# Side-chain changes in a nanobody directed at an ATPase

The target was an ATPase.

Target sequence: MAVQLVSADSLARSNGVKIVVYGRSGLGKTMLACTMPNPIVLSAESGMLSLKRDNIERIWGPNNPSITYDIPVIQINTVEDLVAAETYLRTDPQGMQFNPILDSATEIAEQVLANAKKQVKDPRQAYGELIEQMTKTIKAFRDLPGRHVLLNFKEERSKDEGTGLTLAGPSMPGQKMGPATPYLTDEVFQLFIGQNPDGSKYRAFRTQPDFNADAKDRSGCLDEVEMPHIGHIINKIMGNGPQQQQ

Starting nanobody, numbered sequentially along the chain: QVQLVESGGGLVQTGGSLRLSCAASGRTSSIYSMGWFRQAPGKEREFVSSIILSDGSTFYANSVKGRFTISRDNAKNTVYLQMNSLKAEDTAVYYCAATGFRLITGFPPSLYQYWGQGTQVTVSS

In silico complex, binder last:
């Protein structure tokens, strides 16, 4: 039986919201973590300058009730690190309180593959099996019951075979993982920079496909352009709009 | 299984110094971060300091930065907490803790799998 048997009704009514976000370097995908309720971040990076309290406060103010300021970050170097984190989140009663962010799944995969290359005589022999294990583990994070999950990806632009046009989408190492990434979740957003009429710039989520960018919202609850706040997105999808929360 | 044993606590006057030690034994290859938490009477256990054993990276709670220094001796599977310029507010039971995660920010007790029994530090004026 599962480690957590709090309520079958609770599990049956809520599987949590699963979100893919992709975007160019420097657009603040990492900062999205502070907008997730009860976040835990998995990262290939050794430093998380963006998630320093001063940086969060600069953007969101010092006492915003929709923001988490003290965010645990686990550094992932190997697939074993990633599996151990997934197991903790799935099976530990305290681990079940966290909503994970893979920031970024692209960089984690790159780091894991780079580290595995150092450990085999012929890296190509192990590459396919490791890609399969990475894919399985990322899907296991997505499928964590009752949890909100954010999977961040680097943006990649590729030619659409049907139109010949360049399409932006999430990036992964390996030829099959990148193109499969938009099918991982019902919510796939591009983080982008837009411009207001006065010339000032803003960051936003694109939630519907554009001619040049892949995106998706299967909930039907989101505007085509949304504020880049994961808790806000979750509330809209689950029927807990701002009037109910605030 | 990993066992952690703290030592070095005691009574000290304000402004004084203490050095805590935590020796790890058992399956120590499974731990990647070690650190210190403290708990004063009636309060929740709070993070003090941690170190990543593989590369020596250190982290500190704001209340102890500049006064406390964490260090390691990997050959002895031991970490140390040098506590200088002690204040009455530092009075607490200090716990050594270890985790199989490489934690680089945010240090909730729930992410630590192994705990010592605690050592009392009392700072009197």
């Amino acid at each position: 039986m599962a480690v957590q048997l709090v309520s079958a009704d609770s599990l049956a009514r809520s599987n949590g919201v699963k979100i893919v976000v992709y975007g160019r370097s420097g657009l603040g995908k990492t900062m999205l973590a502070c907008t997730m309720p009860n976040p835990i971040v998995l990262s290939a990076e050794s430093g998380m300058l963006s998630l320093k309290r001063d940086n969060i406060e600069r953007i969101w103010g010092p006492n915003n009730p929709s923001i988490t300021y003290d965010i645990p970050v686990i550094q992932i170097n190997t697939v074993e690190d990633l599996v151990a984190a997934e197991t903790y989140l799935r099976t530990d009663p305290q681990g079940m309180q966290f909503n994970p962010i893979l920031d970024s799944a692209t960089e984690i995969a790159e780091q894991v593959l780079a580290n595995a290359k150092k450990q085999v005589k012929d890296p190509r022999q192990a590459y396919g099996e490791l890609i399969e294990q990475m894919t399985k583990t990322i899907k296991a994070f997505r499928d964590l019951p009752g949890r909100h999950v954010l999977l961040n990806f680097k943006e990649e632009r590729s030619k659409d075979e049907g139109t010949g046009l360049t399409l932006a989408g999430p990036s992964m190492p390996g030829q099959k993982m990148g193109p499969a990434t938009p099918y991982l979740t019902d919510e796939v957003f591009q983080l982008f920079i837009g411009q207001n009429p006065d010339g000032s710039k803003y960051r936003a989520f694109r939630t519907q496909p554009d001619f040049n960018a892949d995106a998706k919202d299967r909930s039907g609850c989101l505007d085509e352009v949304e504020m880049p706040h994961i808790g806000h997105i979750i509330n809209k999808i689950m029927g807990n709009g701002p009037q109910q929360q605030q | 299984q990993v066992q952690l044993v703290e030592s070095g606590g005691g009574l000290v006057q304000t402004g004084g110094s203490l050095r805590l030690s935590c020796a790890a034994s058992g399956r120590t290859s499974s731990i990647y971060s070690m650190g210190w938490f403290r708990q004063a009477p009636g309060k929740e256990r709070e993070f003090v300091s941690s170190i990543i054993l593989s590369d020596g990276s250190t982290f500190y709670a704001n209340s102890v930065k500049g006064r406390f220094t964490i260090s390691r001796d990997n050959a002895k599977n031991t970490v140390y907490l040098q506590m200088n310029s002690l204040k009455a507010e530092d009075t607490a039971v200090y716990y050594c803790a270890a985790t199989g995660f490489r934690l680089i920010t945010g240090f909730p007790p729930s992410l630590y799998q192994y705990w010592g029994q605690g050592t009392q530090v009392t700072v009197s004026s």

All structures and binding outcomes described here were predicted by computation rather than measured.

## 1. R102H+P108A

In the nanobody's CDR3 loop, Arg102 made a backbone hydrogen bond with target Gln75 and a salt bridge with target Asp81, while Pro108 rested against target Pro72. The modelled interaction became weaker than in the starting design, which remained the reference. Neither His102 nor Ala108 held a stable contact, the nanobody shifted, and its Phe101 lost touch with target Ala85. The lost contacts probably mattered, but either change could have been responsible.

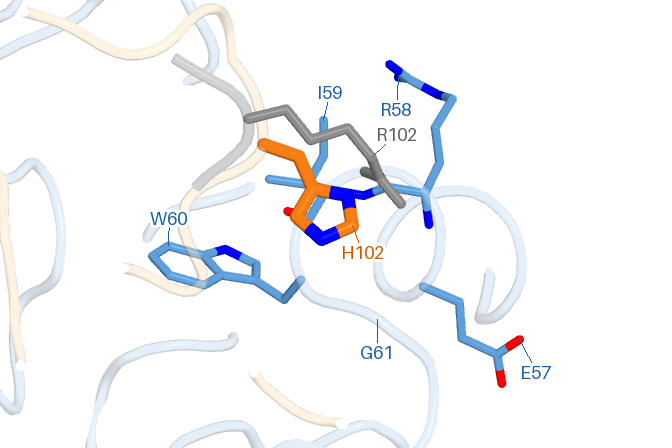
R102H with the old binder laid onto the new pose, showing the old side chain in gray, the new one in orange and target Glu57 to Gly61 in blue. Each close-up shows one of several predicted models, with close polar atoms joined by dashes; a bond that most other predictions lack is treated as absent in the text.

## 2. L103K+L111D

Binder Leu103 only grazed target Val73 and Ile74, whereas binder Leu111 lay against target Ile40, Pro72 and Tyr88. With both leucines replaced by charged residues, predicted affinity was far lower. The nanobody could not be placed reliably, leaving its new contacts unknown. Burying aspartate in a nonpolar patch would carry a high desolvation cost, a plausible cause, although the lysine may also have contributed.

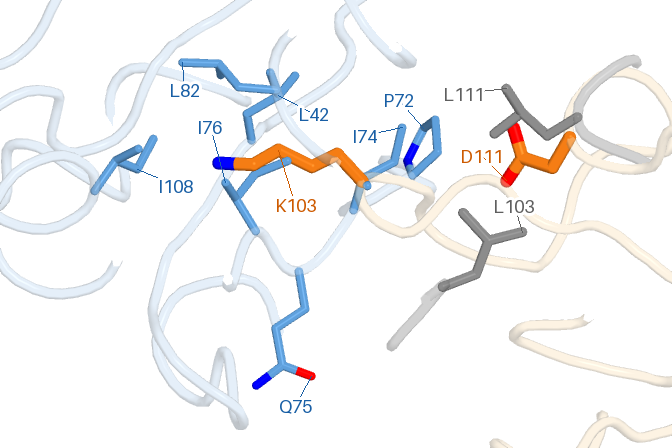
L103K+L111D laid onto the reference pose, with target residues including Pro72, Ile74 and Gln75.

## 3. T105Y+L111I

Thr105 of the binder touched target Val73 and paired with its backbone, and Leu111 occupied the target patch of Ile40, Pro72 and Tyr88. This design weakened the modelled interaction. Tyr105 kept the Val73 contacts, reached target Met48, Leu51 and Lys52, and hydrogen-bonded to the Leu51 backbone. Ile111 retained target Tyr88 but exchanged Ile40 and Pro72 for Phe98. The tyrosine's wider reach apparently did not repay the cost of its bulk or of the altered packing at 111.

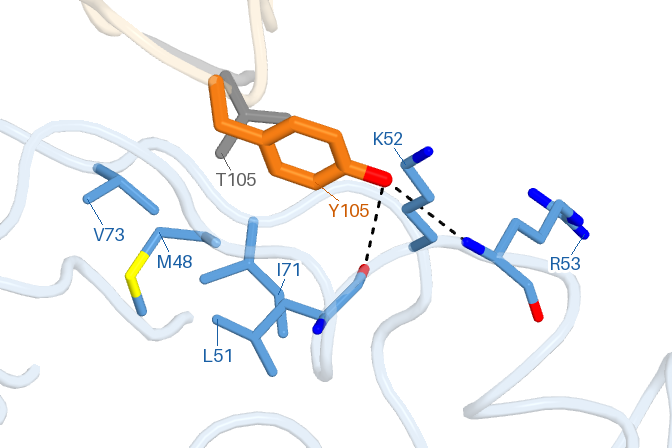
T105Y beside target Met48, Leu51, Lys52 and Val73.

## 4. R102N+T105S

Both changes reduced binder side chains: Arg102, which bonded to target Gln75 and Asp81, and Thr105, the partner of target Val73. Predicted affinity rose greatly, and this design became the reference.

Asn102 gave up the salt bridge but preserved the backbone bond to target Gln75. Ser105 kept its hold on target Val73 and added a hydrogen bond to the backbone of target Ile71, while binder Ile104 gained contact with Gln75. Smaller polar residues may have let the loop settle more closely along the target strand, though their separate contributions were not resolved.

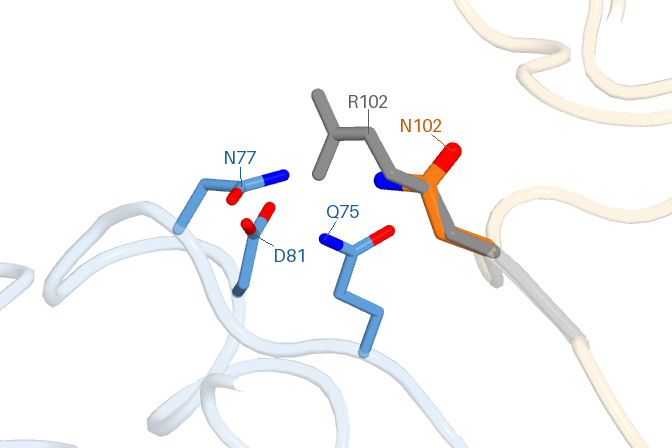
R102N near target Gln75, Asn77 and Asp81.

## 5. F101W+I104Y

Binder Phe101 sat between the target's strand residue Ile74 and its helical residues Ala84, Ala85 and Tyr88. Binder Ile104 touched target Ser46, Val73 and Gln75 and paired with the Val73 backbone. Enlarging both made the modelled interaction much weaker. No dependable binding geometry emerged. One or both rings probably exceeded the space available, which could have pushed the paired backbones apart.

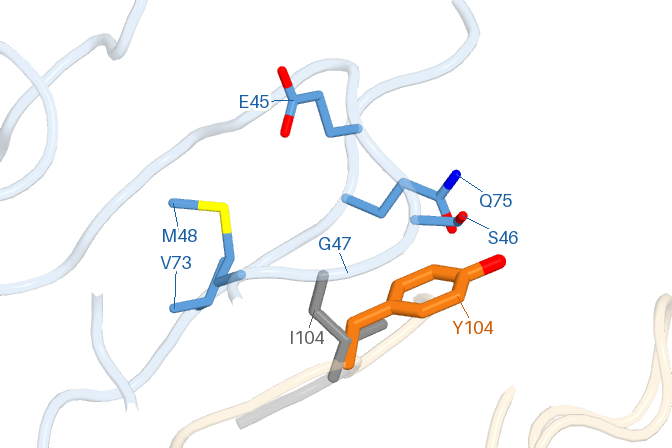
I104Y laid onto the reference pose, among target Ser46, Met48, Val73 and Gln75.

## 6. F101V+I104V

The same binder residues, Phe101 against the target helix and Ile104 against the strand, both became valine. Predicted affinity fell sharply. Val101 no longer reached target Ala84, and Val104 lost target Ser46. Further along the loop, Ser105 lost its bond to target Ile71, and Ser110 released target Tyr88 and Gln94. New contacts, including a hydrogen bond from binder Asn102 to target Asp81, did not compensate. Trimming both side chains together may have loosened the whole loop.

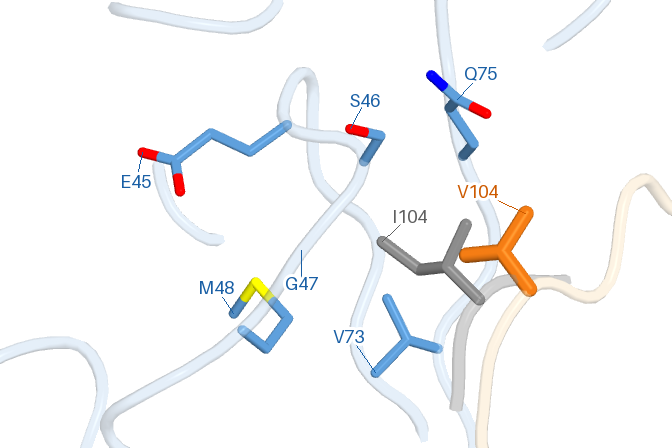
I104V with target Glu45 to Met48, Val73 and Gln75.

## 7. S105Y+L111I

In the reference, Ser105 hydrogen-bonded to the backbones of target Ile71 and Val73, and Leu111 touched target Ile40 and Tyr88. The modelled interaction was far weaker after these changes. The nanobody's position was too uncertain to assign contacts. Tyrosine presumably could not reproduce serine's short-range bond to Ile71, but, as in design 3, its effect could not be separated from that of Ile111.

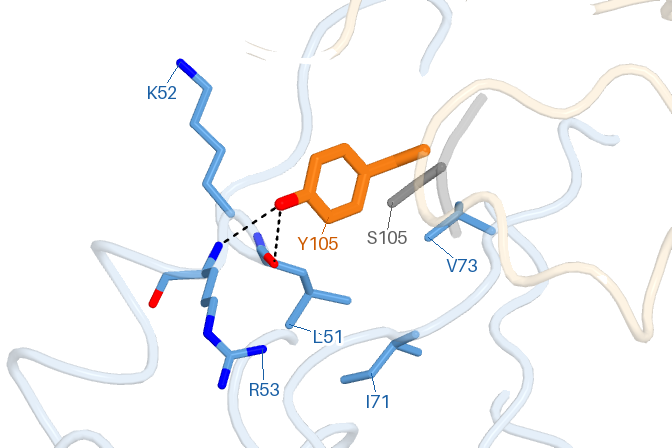
S105Y near target Leu51, Lys52, Ile71 and Val73.

## 8. I104V+S110A

This design shortened binder Ile104, which touched target Ser46, Val73 and Gln75, and removed the hydroxyl of binder Ser110, which contacted target Tyr88 and Gln94. Predicted affinity was essentially unchanged, and the reference was retained. Val104 kept only its packing and backbone pairing with target Val73. Ala110 preserved the hydrogen bond to target Tyr88, which came from the binder's backbone, and touched target Phe98 as well as Gln94. Either both changes were mild or their effects cancelled.

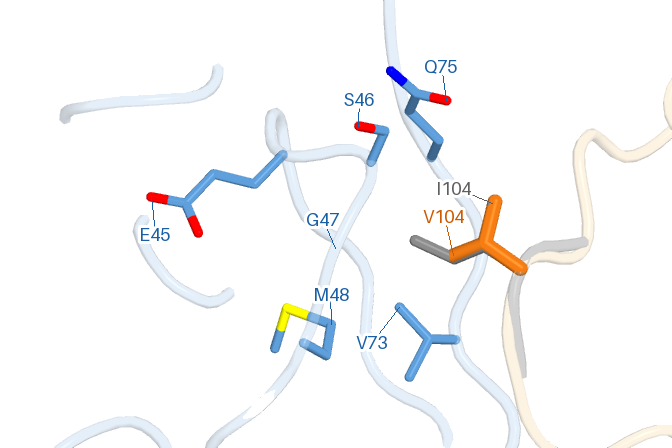
I104V beside target Ser46, Val73 and Gln75.

## 9. Y32K+Y112F

Tyr32, in the nanobody's CDR1, made only glancing contact with target Asp81, and Tyr112 in CDR3 had no lasting partner on the target. The modelled interaction grew stronger, and both changes entered the reference. Lys32 formed a salt bridge with Asp81, the helical residue once paired with binder Arg102. Phe112 still made no stable contact. The new charge pair was therefore the likelier explanation, although it was not tested alone.

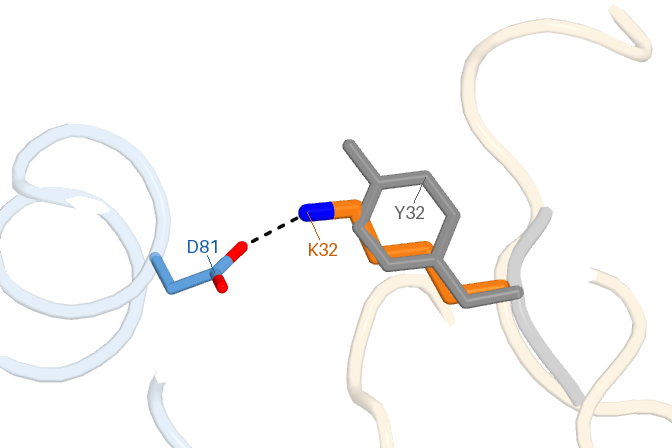
Y32K next to target Asp81.

## 10. N102Y+L111Y

Tyrosine replaced both binder Asn102, the backbone partner of target Gln75, and binder Leu111, which lay against target Ile40, Pro72 and Tyr88. A large drop in predicted affinity followed. The calculation gave no trustworthy arrangement of the complex. A long ring with a polar tip may have fitted poorly where leucine had been, and added bulk at 102 could have compounded the problem.

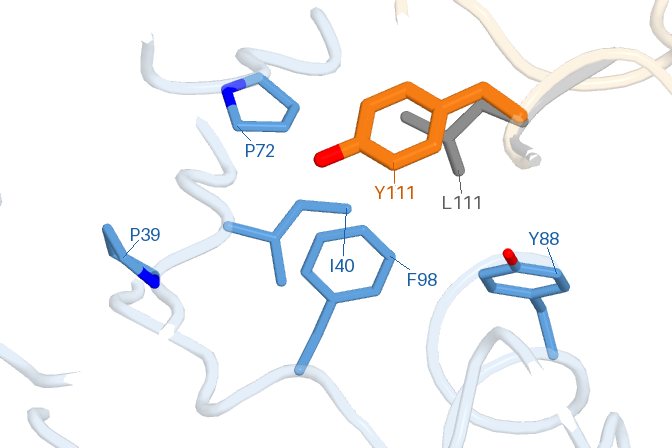
L111Y laid onto the reference pose, among target Ile40, Pro72, Tyr88 and Phe98.

## 11. N102Y+S110A

Here the change at binder Asn102, bonded to target Gln75, accompanied one at binder Ser110, next to target Tyr88 and Gln94. Predicted affinity was lower than for the reference. Tyr102 kept the backbone bond and leaned on target Gln75 and Asp81, while binder Lys32 lost its salt bridge. Ala110 again added target Phe98. Since that alanine had been tolerated in design 8, the likelier cause was the tyrosine ring displacing lysine from Asp81.

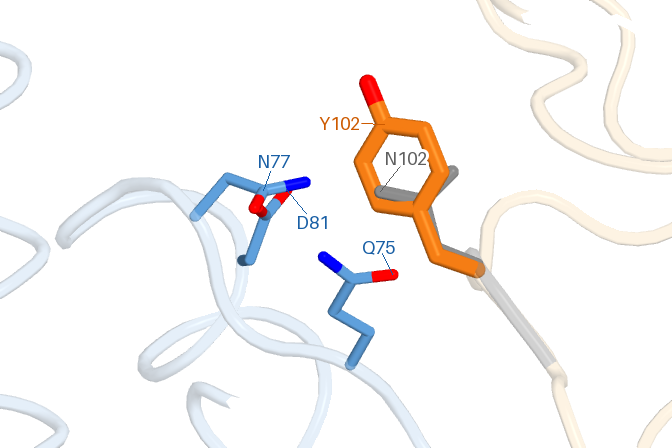
N102Y with target Gln75, Asn77 and Asp81.

## 12. P108R+S110A

Binder Pro108 touched only target Pro72, and binder Ser110 contacted target Tyr88 and Gln94. Changing them strengthened the modelled interaction, making this design the new reference.

Arg108 still lay against Pro72, but also formed a salt bridge with target Asp70 and a hydrogen bond to its backbone. Ala110 added target Phe98, and binder Leu111 lost target Ile40. Arginine seemed well suited to this target loop, offering a nonpolar stem to the proline and a charged tip to the aspartate, though the alanine may have shared in the gain.

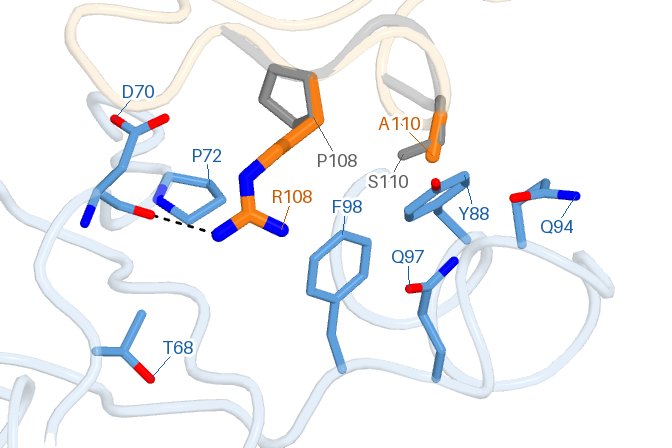
P108R+S110A with target residues including Asp70, Pro72, Tyr88, Gln94 and Phe98.

## 13. F101V+I104V

The double valine change was applied to the new reference, in which Phe101 still met target Ile74, Ala84, Ala85 and Tyr88, and Ile104 met target Ser46, Val73 and Gln75. The modelled interaction weakened, though less severely than in design 6. Contacts with Ala84 and Ser46 again disappeared. Binder Lys32, Asn102 and Gln113 gained contacts with target Glu80, Asp81 and Tyr88, respectively. The salt bridges acquired since design 6 may have cushioned the loss of packing.

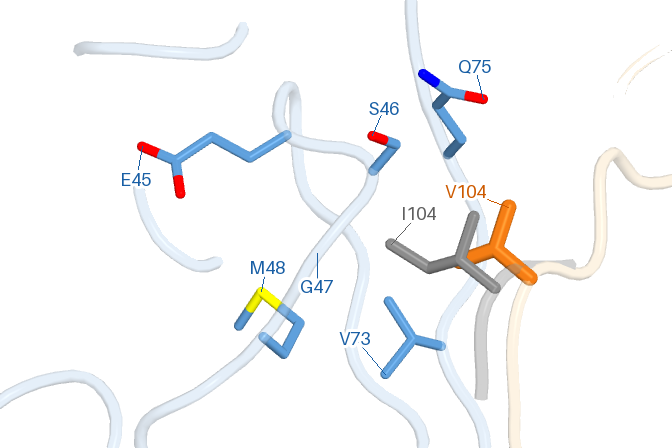
I104V among target Ser46, Met48, Val73 and Gln75.

## 14. I104V+L111V

Valine replaced binder Ile104, beside target Ser46, Val73 and Gln75, and binder Leu111, which now touched target Pro72, Tyr88 and Phe98. Predicted affinity held about level, and neither change was carried forward. Val104 contacted only Val73, Val111 lost Tyr88, and binder Ser105 lost its bond to target Ile71. Binder Arg108 gained packing against target Asp70 and Phe98, which perhaps offset those losses.

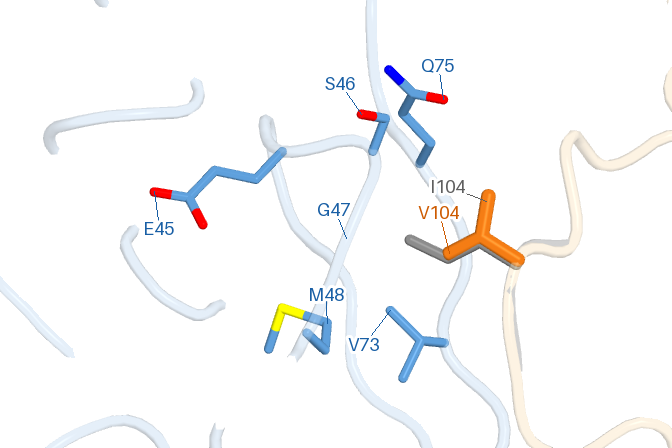
I104V alongside target Glu45 to Met48, Val73 and Gln75.

## 15. D55S+I104V

Asp55, in the nanobody's CDR2, had no persistent target contact, while Ile104 occupied its site at target Ser46, Val73 and Gln75. The modelled interaction stayed much the same, so the reference stood. Ser55 found no partner either. Val104 lost Gln75 but kept Ser46 and Val73, including the backbone pairing. Together with designs 8 and 14, this suggested that valine sufficed at 104 while binder Phe101 was present.

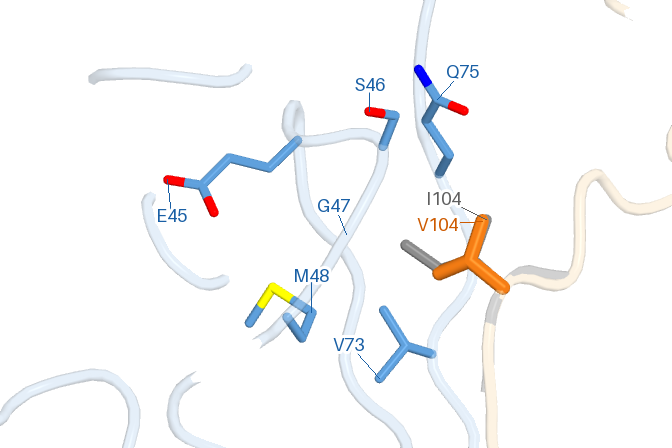
I104V near target Ser46, Gly47, Val73 and Gln75.

## 16. F101V+L111V

Binder Phe101, against target Ile74, Ala84, Ala85 and Tyr88, was shortened together with binder Leu111, against target Pro72, Tyr88 and Phe98. There was no clear shift in predicted affinity, and the reference was kept. Val101 lost Ala84, and Val111 traded packing on Tyr88 for a backbone hydrogen bond to it. Binder Ser105 lost target Ile71, and binder Ala110 lost target Tyr88 and Gln94, while binder Lys32, Asn102 and Leu103 gained target Ala84, Asp81 and Pro72, respectively. Retaining binder Ile104 may have made Val101 tolerable, but the contacts did not clearly explain the result.

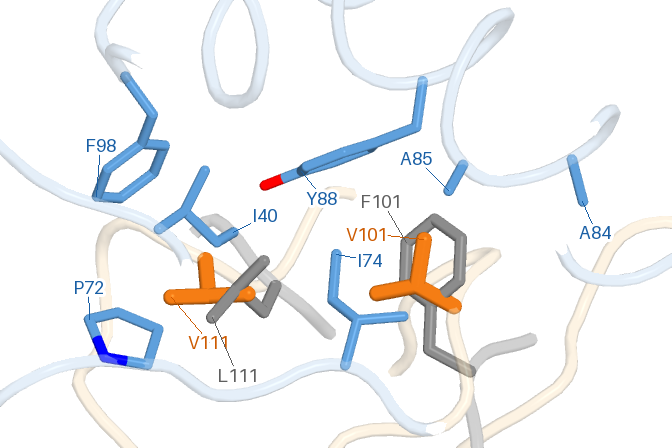
F101V+L111V with target residues including Pro72, Ile74, Ala84, Tyr88 and Phe98.

## What the predictions favored

Design 12 was the best overall. It carried Y32K+R102N+T105S+P108R+S110A+Y112F, had a confidently modelled interface, and showed far higher predicted affinity than the starting nanobody.

Final sequence: QVQLVESGGGLVQTGGSLRLSCAASGRTSSIKSMGWFRQAPGKEREFVSSIILSDGSTFYANSVKGRFTISRDNAKNTVYLQMNSLKAEDTAVYYCAATGFNLISGFRPALFQYWGQGTQVTVSS

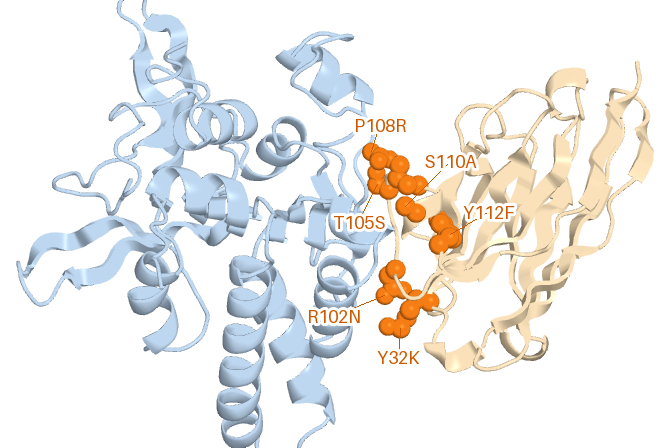
The whole final complex, with the target in pale blue, the binder in pale orange and the side chains that differ from the start as orange spheres.

The predictions favored a CDR3 loop lying along the target's strand and adjoining loop, with the backbones of binder Asn102, Ile104, Ser105 and Gly106 bonded to those of target Gln75, Val73 and Ile71. Compact polar residues, asparagine at 102 together with serine at 105, suited this arrangement best.

Nonpolar packing came chiefly from binder Phe101 between target Ile74 and the helix, Ile104 on target Val73, and Leu111 among target Pro72, Tyr88 and Phe98, with binder Ala110 alongside. Around this core, the favored designs placed positive charges opposite the target's acidic residues: Lys32 at Asp81 and Arg108 at Asp70. Binder positions 55 and 112 showed no direct role.

The choices to avoid were all inferred from paired changes. Valine was tolerated at binder position 101, 104 or 111 in some combinations, but predicted affinity fell when 101 and 104 were shortened together. The predictions also disfavored lysine at 103 with aspartate at 111, and every design that put tryptophan at 101 or tyrosine at 102, 104, 105 or 111.